# Fitting a nanobody to a MecI-family regulator

The target is a MecI-family transcriptional regulator from Actinomycetota, or possibly one domain of it. The site combines a long helical stretch with neighbouring loops, strands and the end of another helix.

Target sequence: MAKRNKQLQGLLGPLETDVMEMVWRLGDATVRDVHEELRNRRDLAYTTIMTTMARLASKGLLERDTSGLAHRYRPTVSREVYAKSTVTSVVDWLVQSFPEPAMSYFVEKIDDSGDPDVLSALRASIDAQRSDEDD

Starting nanobody: QVQLVETGGGLVQPGGSLKLSCAASGSISSFLHMGWYRQAPGKQRELVATMFSAGGTVSEDSVKGRFTISRDNAKNTVYLQMNSLKPEDTAVYYCNALRLVGSEREYWGQGTQVTVSS

Every structure and binding effect described here is computed, not measured. Numbering runs sequentially along each chain rather than following an antibody scheme, and residues belong to the binder unless marked as the target's.

At the start, CDR1 meets target D92, W93 and Q96 and reaches back to target Y82, S85 and K59. CDR2 lies against target L61, T76, V77, K84 and S85, while CDR3 covers a largely hydrophobic patch around target L11, V90 and W93. Each mutant is compared with its parent, the best design so far. Replacements come together, so no outcome can be pinned on one alone.

## The CDR loops and the helical face

You need a binder at least as good as the parent. Does the mutant with S30→E, V58→R and R105→E clear that bar?

Result: No, it is predicted to fall far short. In the parent, S30 rests on target W93, V58 rests on target T76, and R105 only grazes the target. The mutant cannot be placed reliably, so its contacts offer no explanation.

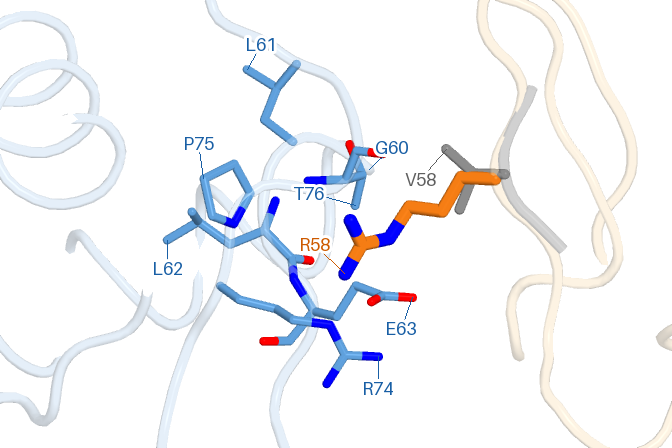
V58→R is laid onto the parent's pose, with the old side chain gray, the new one orange, and target residues including E63, R74 and T76 blue. Only one of the repeated predictions is pictured each time, with dashes for its possible hydrogen bonds; a bond that most other predictions lack is treated as absent in the text.

Do S29→Y, F52→Y and R99→L improve, impair or maintain binding?

Result: They are predicted to impair it. Y29 lies against target W93 and Q96 but gives up serine's hydrogen bonds to target D92 and Q96. As the binder shifts, Y52 leaves target L61, and L99 only brushes target W93. The new contacts may not repay those lost.

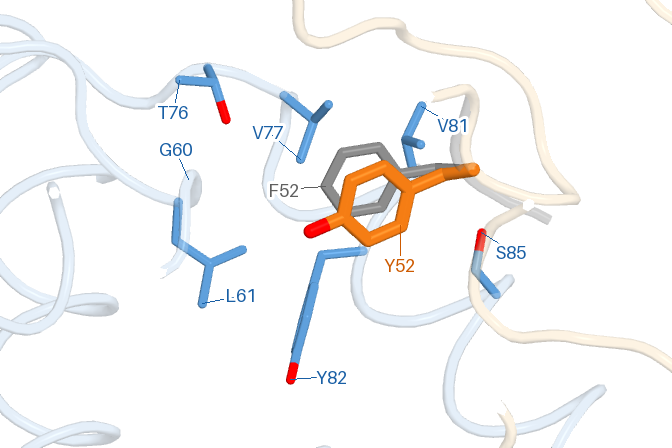
F52→Y is shown with target L61, V77, V81, Y82 and S85.

Is the mutant with S27→L, S29→N and H33→W a poorer binder than the parent?

Result: Yes, it is modelled as poorer. Positions 27 and 29 lose their hydrogen bonds to target Q96, and 29 also loses its bond to target D92. W33 finds no lasting partner where histidine bonded to the backbone of target K59. Losing these polar links plausibly explains the decline.

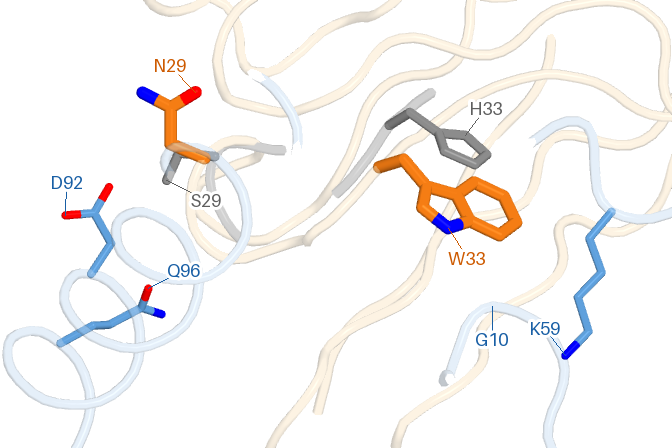
S29→N and H33→W are shown with target K59, D92 and Q96.

Can S29→R, F31→L and L100→P be regarded as beneficial?

Result: No, their predicted effect is negligible, and the parent stays. In a shifted pose, R29 forms a salt bridge with target D132, the L31 backbone bonds to target S89, and P100 still meets target L11. These contacts may offset the hydrogen bonds that H33 and Y37 lose.

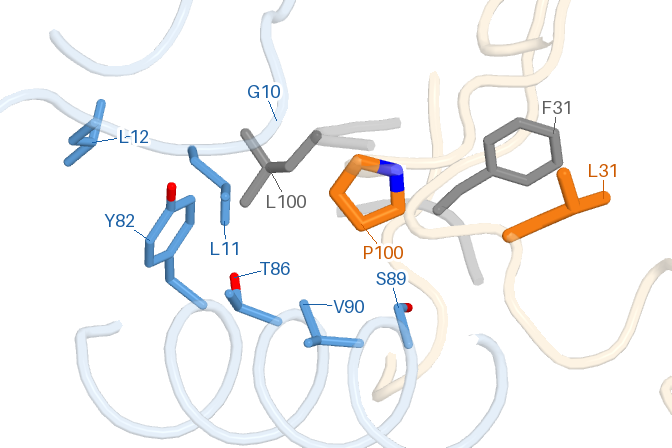
L100→P and F31→L are shown with target L11, T86, S89 and V90.

Does a mutant carrying L32→W, G56→H and G102→T at least match the parent?

Result: No, its computed binding is far weaker, and no dependable pose emerges. The parent's L32 fits against target Y82 and S85, where tryptophan may be too large. Both glycines make only glancing contact, though replacing them could restrict their loops.

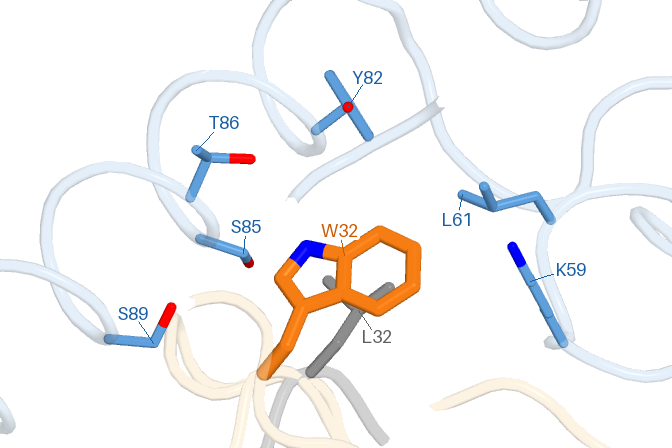
L32→W is shown with target L61, Y82, S85 and T86.

What would you expect L98→E, R99→V and L100→Q to do to binding?

Result: They are predicted to impair it severely. The mutant has no trustworthy placement. In the parent, R99 leans on target W93 and L100 nestles among target L11, T86 and V90, a mostly nonpolar setting that probably suits glutamine poorly.

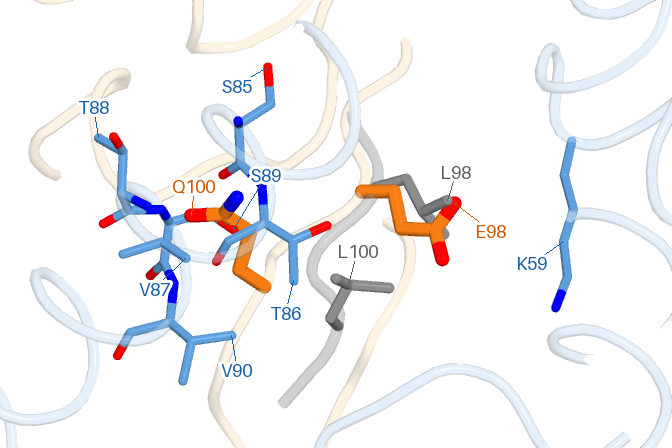
L100→Q and L98→E are laid onto the parent's pose beside target K59, T86 and V90.

Do S53→A, V58→R and L100→V make a poorer binder?

Result: Yes, poorer by prediction. Alanine lacks the hydroxyl that bonded to the backbone of target S85, and R58 only skims target E63 and T76. V100 gains a backbone hydrogen bond with target L11, but the binder moves and CDR1 loses contacts with target W93 and Q96.

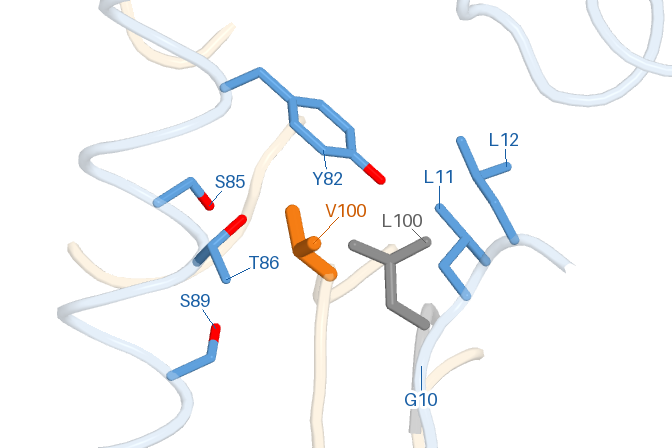
L100→V is shown with target L11, Y82, S85 and T86.

## The target's strands and the rim of the site

Are H33→N, V58→N and R105→G beneficial for engaging the target?

Result: Yes, they are predicted to help, and this mutant becomes the parent. N58 keeps valine's contact with target T76 and adds a hydrogen bond to target E63, which a hydrocarbon side chain cannot make. N33 preserves the bond to the backbone of target K59, while G105 gives up only faint contacts. Elsewhere, framework Q44 gains a hydrogen bond to target R64.

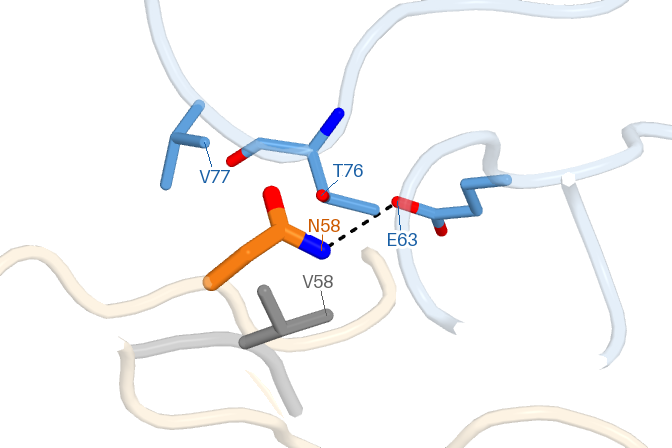
V58→N is shown with target E63, T76 and V77.

Does the mutant with S30→K, F52→S and V101→Y measure up to this parent?

Result: Yes, it roughly matches it in predicted binding, but is not carried forward. K30 leaves target W93, and S52 loses phenylalanine's packing against target L61, V77 and S85. In the altered pose, Y101 spreads across target L8, G10, T86, S89 and V90, which may compensate.

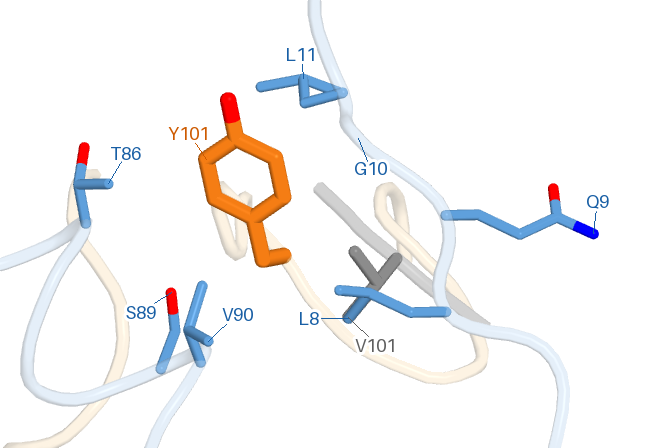
V101→Y is shown with target L8, G10, T86, S89 and V90.

Will S29→R, G56→D and G102→P strengthen, weaken or preserve binding?

Result: They are expected to strengthen it, and this mutant becomes the parent. R29 trades serine's hydrogen bonds for a salt bridge with the negatively charged target D92. Where the glycines hardly reached the surface, D56 now rests on target V81 and P102 on target W93, whose flat ring suits proline. E104 gains a salt bridge with target K59, though it also nears the like-charged target E16, and L100 loses its backbone hydrogen bonds.

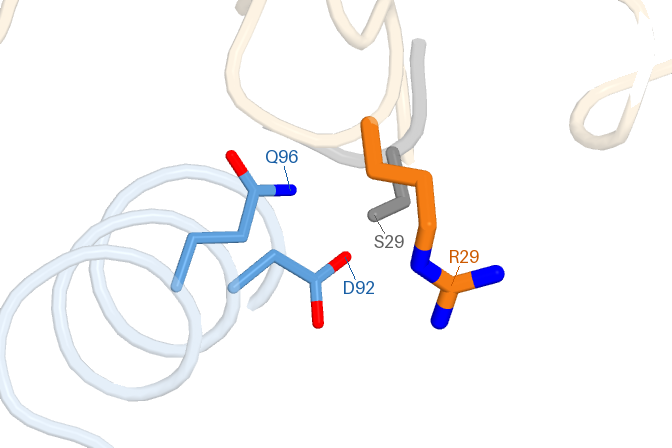
S29→R is shown with target D92 and Q96.

## Around target S85 and its neighbours

Is the mutant with S53→A, L100→N and P102→L a weaker binder than the parent?

Result: Yes, it is computed to be weaker. A53 still touches target S85 and T88 but no longer hydrogen-bonds to them. N100 sets a polar amide against the hydrophobic target L11, and L102 loses proline's contact with target W93. Any of these could contribute.

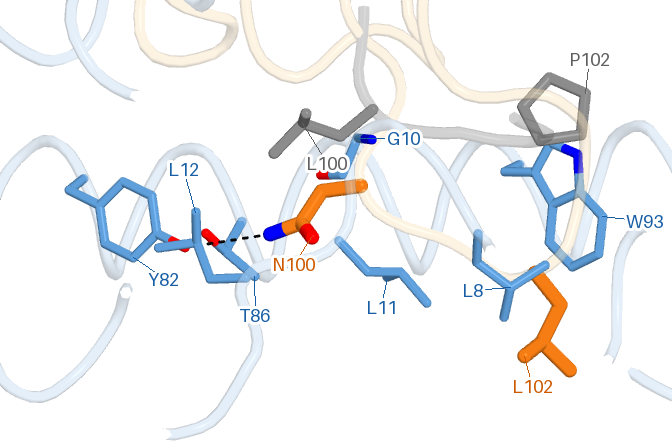
L100→N and P102→L are shown with target L8, L11 and W93.

Can S27→A, L32→Q and S53→W be counted as helpful?

Result: No, they are predicted to be highly detrimental, leaving no credible pose. The parent's S27 bonds to target Q96, L32 lies against target Y82, S85 and T86, and S53 tucks beside target S85, T88 and S89. Glutamine may be too polar for its place and tryptophan too bulky.

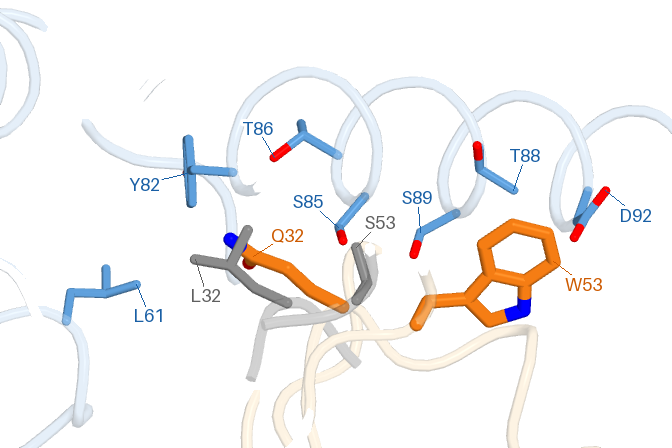
L32→Q and S53→W are shown with target Y82, S85, T88 and S89.

With L32→V, T50→L and N58→A, is the binder at least as good as the parent?

Result: No, its modelled binding falls short. The shorter V32 scarcely reaches target Y82 and S85. A58 stays on target T76 but loses the hydrogen bond to target E63, and L50 meets target G60 instead of T76. Shortening the side chains at 32 and 58 seems to remove useful contact.

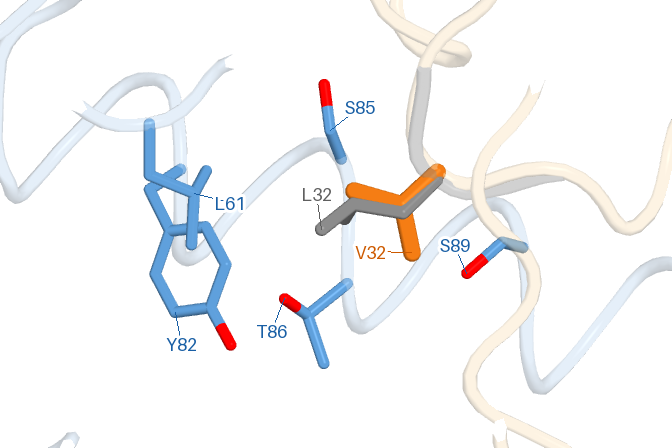
L32→V is shown with target Y82, S85, T86 and S89.

Do R29→Y, S30→E and S59→D raise, lower or maintain affinity?

Result: They lower predicted affinity sharply. The mutant's placement is too uncertain to read contacts from. Tyrosine cannot keep arginine's salt bridge with target D92, and the new acidic side chains might be repelled, E30 by target D92 and D59 by target E63.

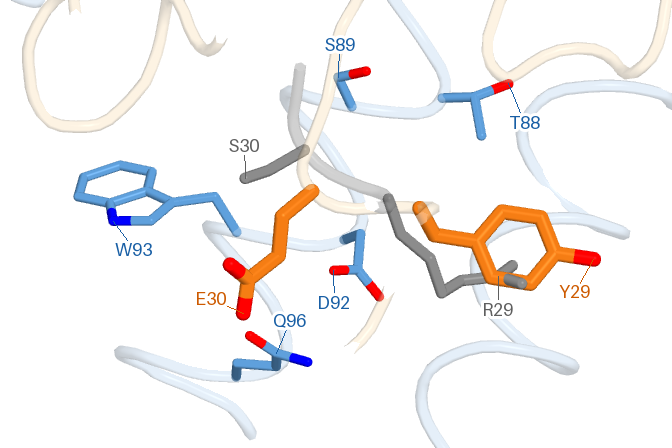
R29→Y and S30→E are shown with target D92, W93 and Q96.

## From the target's G60 loop to the helical face

Do F52→Y, A54→I and N96→Y leave a poorer binder than the parent?

Result: Yes, the prediction is poorer. Y52 retains phenylalanine's packing and adds hydrogen bonds to target T76 and the backbone of target G60. I54 extends to target V81 and T88, and Y96 reaches target G60. Hydrogen bonds from position 54 to target S85 and from E106 to target S58 disappear, but the contacts do not clearly explain the decline.

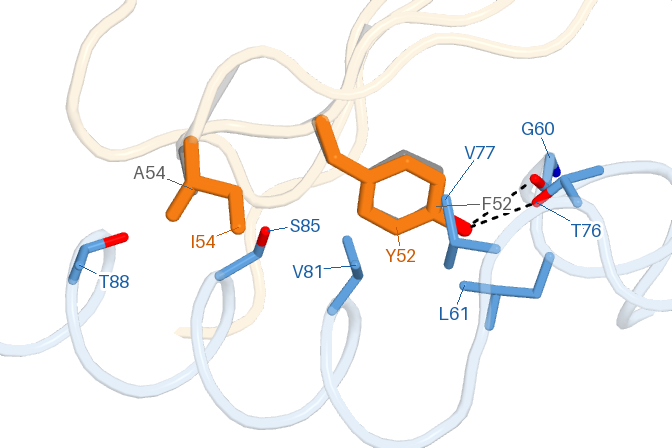
F52→Y and A54→I are shown with target G60, T76, V81 and S85.

Would N33→K, L100→A and P102→R benefit the interaction?

Result: No, the computed effect is strongly detrimental. K33 keeps the bond to the backbone of target K59. A100, however, exchanges leucine's packing against target L11 for a backbone hydrogen bond, and R102 leaves target W93. Reduced hydrophobic contact in CDR3 may be responsible, along with contacts lost by S27 and Y37.

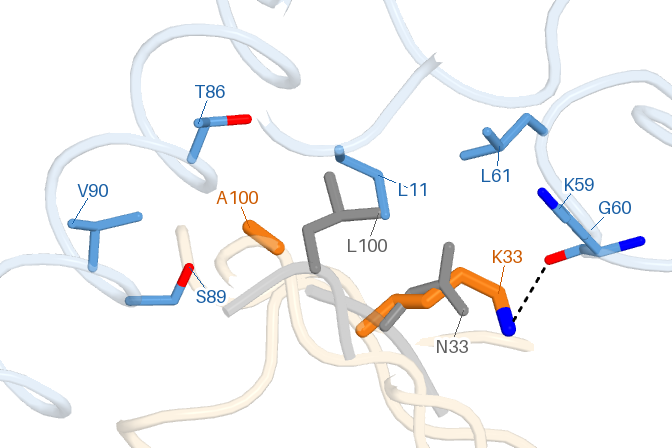
L100→A and N33→K are shown with target L11, K59, G60 and T86.

Does restoring starting residues through R29→S, N33→H and N58→V keep the binder level with the parent?

Result: No, it is predicted to fall behind. H33 still bonds to the backbone of target K59, and S29 regains a hydrogen bond to target Q96. The salt bridge to target D92 and the hydrogen bond to target E63 both vanish, suggesting that these acidic residues are worthwhile partners.

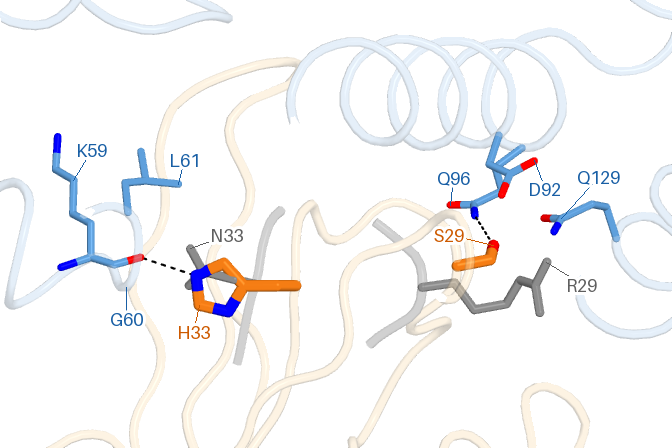
R29→S and N33→H are shown with target K59, D92 and Q96.

Is binding improved, impaired or maintained by R29→Y, F52→M and S53→Y?

Result: It is predicted to be greatly impaired, with no convincing pose. Y29 removes the charge that paired with target D92, and M52 removes the ring that lay on target L61, V77 and S85. Y53 may also crowd the spot where serine bonded to target S85 and T88.

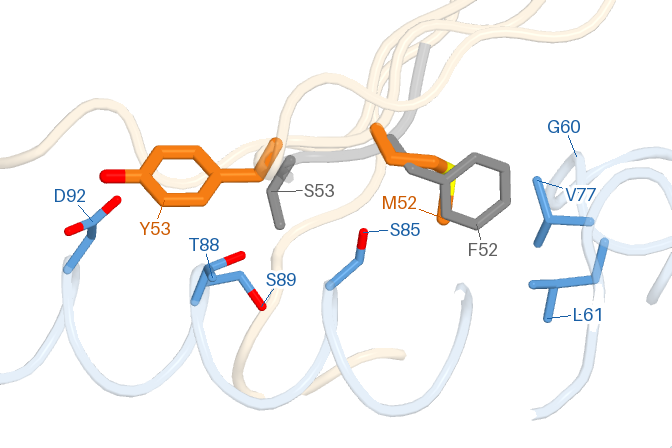
S53→Y and F52→M are laid onto the parent's pose beside target L61, V77, S85 and T88.

## The whole interface

The best design carries H33→N, V58→N and R105→G, followed by S29→R, G56→D and G102→P. It is predicted to bind far better than the starting nanobody, and its interface is modelled with confidence.

Final sequence: QVQLVETGGGLVQPGGSLKLSCAASGSIRSFLNMGWYRQAPGKQRELVATMFSAGDTNSEDSVKGRFTISRDNAKNTVYLQMNSLKPEDTAVYYCNALRLVPSEGEYWGQGTQVTVSS

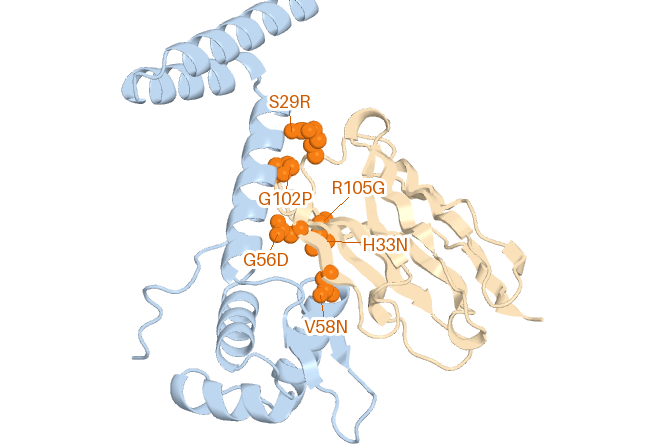
The final complex shows the target in pale blue and the binder in pale orange, with side chains that differ from the start as orange spheres.

What does this target want from a binder? Because replacements come in groups, each preference is an inference. At the centre, the predictions favor leucine at 32 against target Y82, S85 and T86, and a small hydrogen-bonding serine at 53 beside target S85 and T88. F52 covers target L61 and V77, although a mutant with serine there holds level in a different pose. In CDR3, they favor nonpolar contact: leucine, or perhaps proline, at 100 on target L11, with V101 and P102 on target W93.

Around this centre, the predictions favor matched polar partners: arginine at 29 for target D92, asparagine at 58 for target E63, serine at 27 for target Q96, and asparagine at 33 for the backbone of target K59. Framework Y37, Q44 and E46 extend the interface to target S58 and R64.

The predictions disfavor mutants with aromatic bulk or alanine at 53, a larger, shorter or polar residue at 32, or an amide, alanine or valine at 100. The same goes for tyrosine at 29 or 52, glutamate at 30 and arginine at 58. Extra contacts alone do not ensure better predicted binding; the favored mutants add them while leaving the central side chains in place.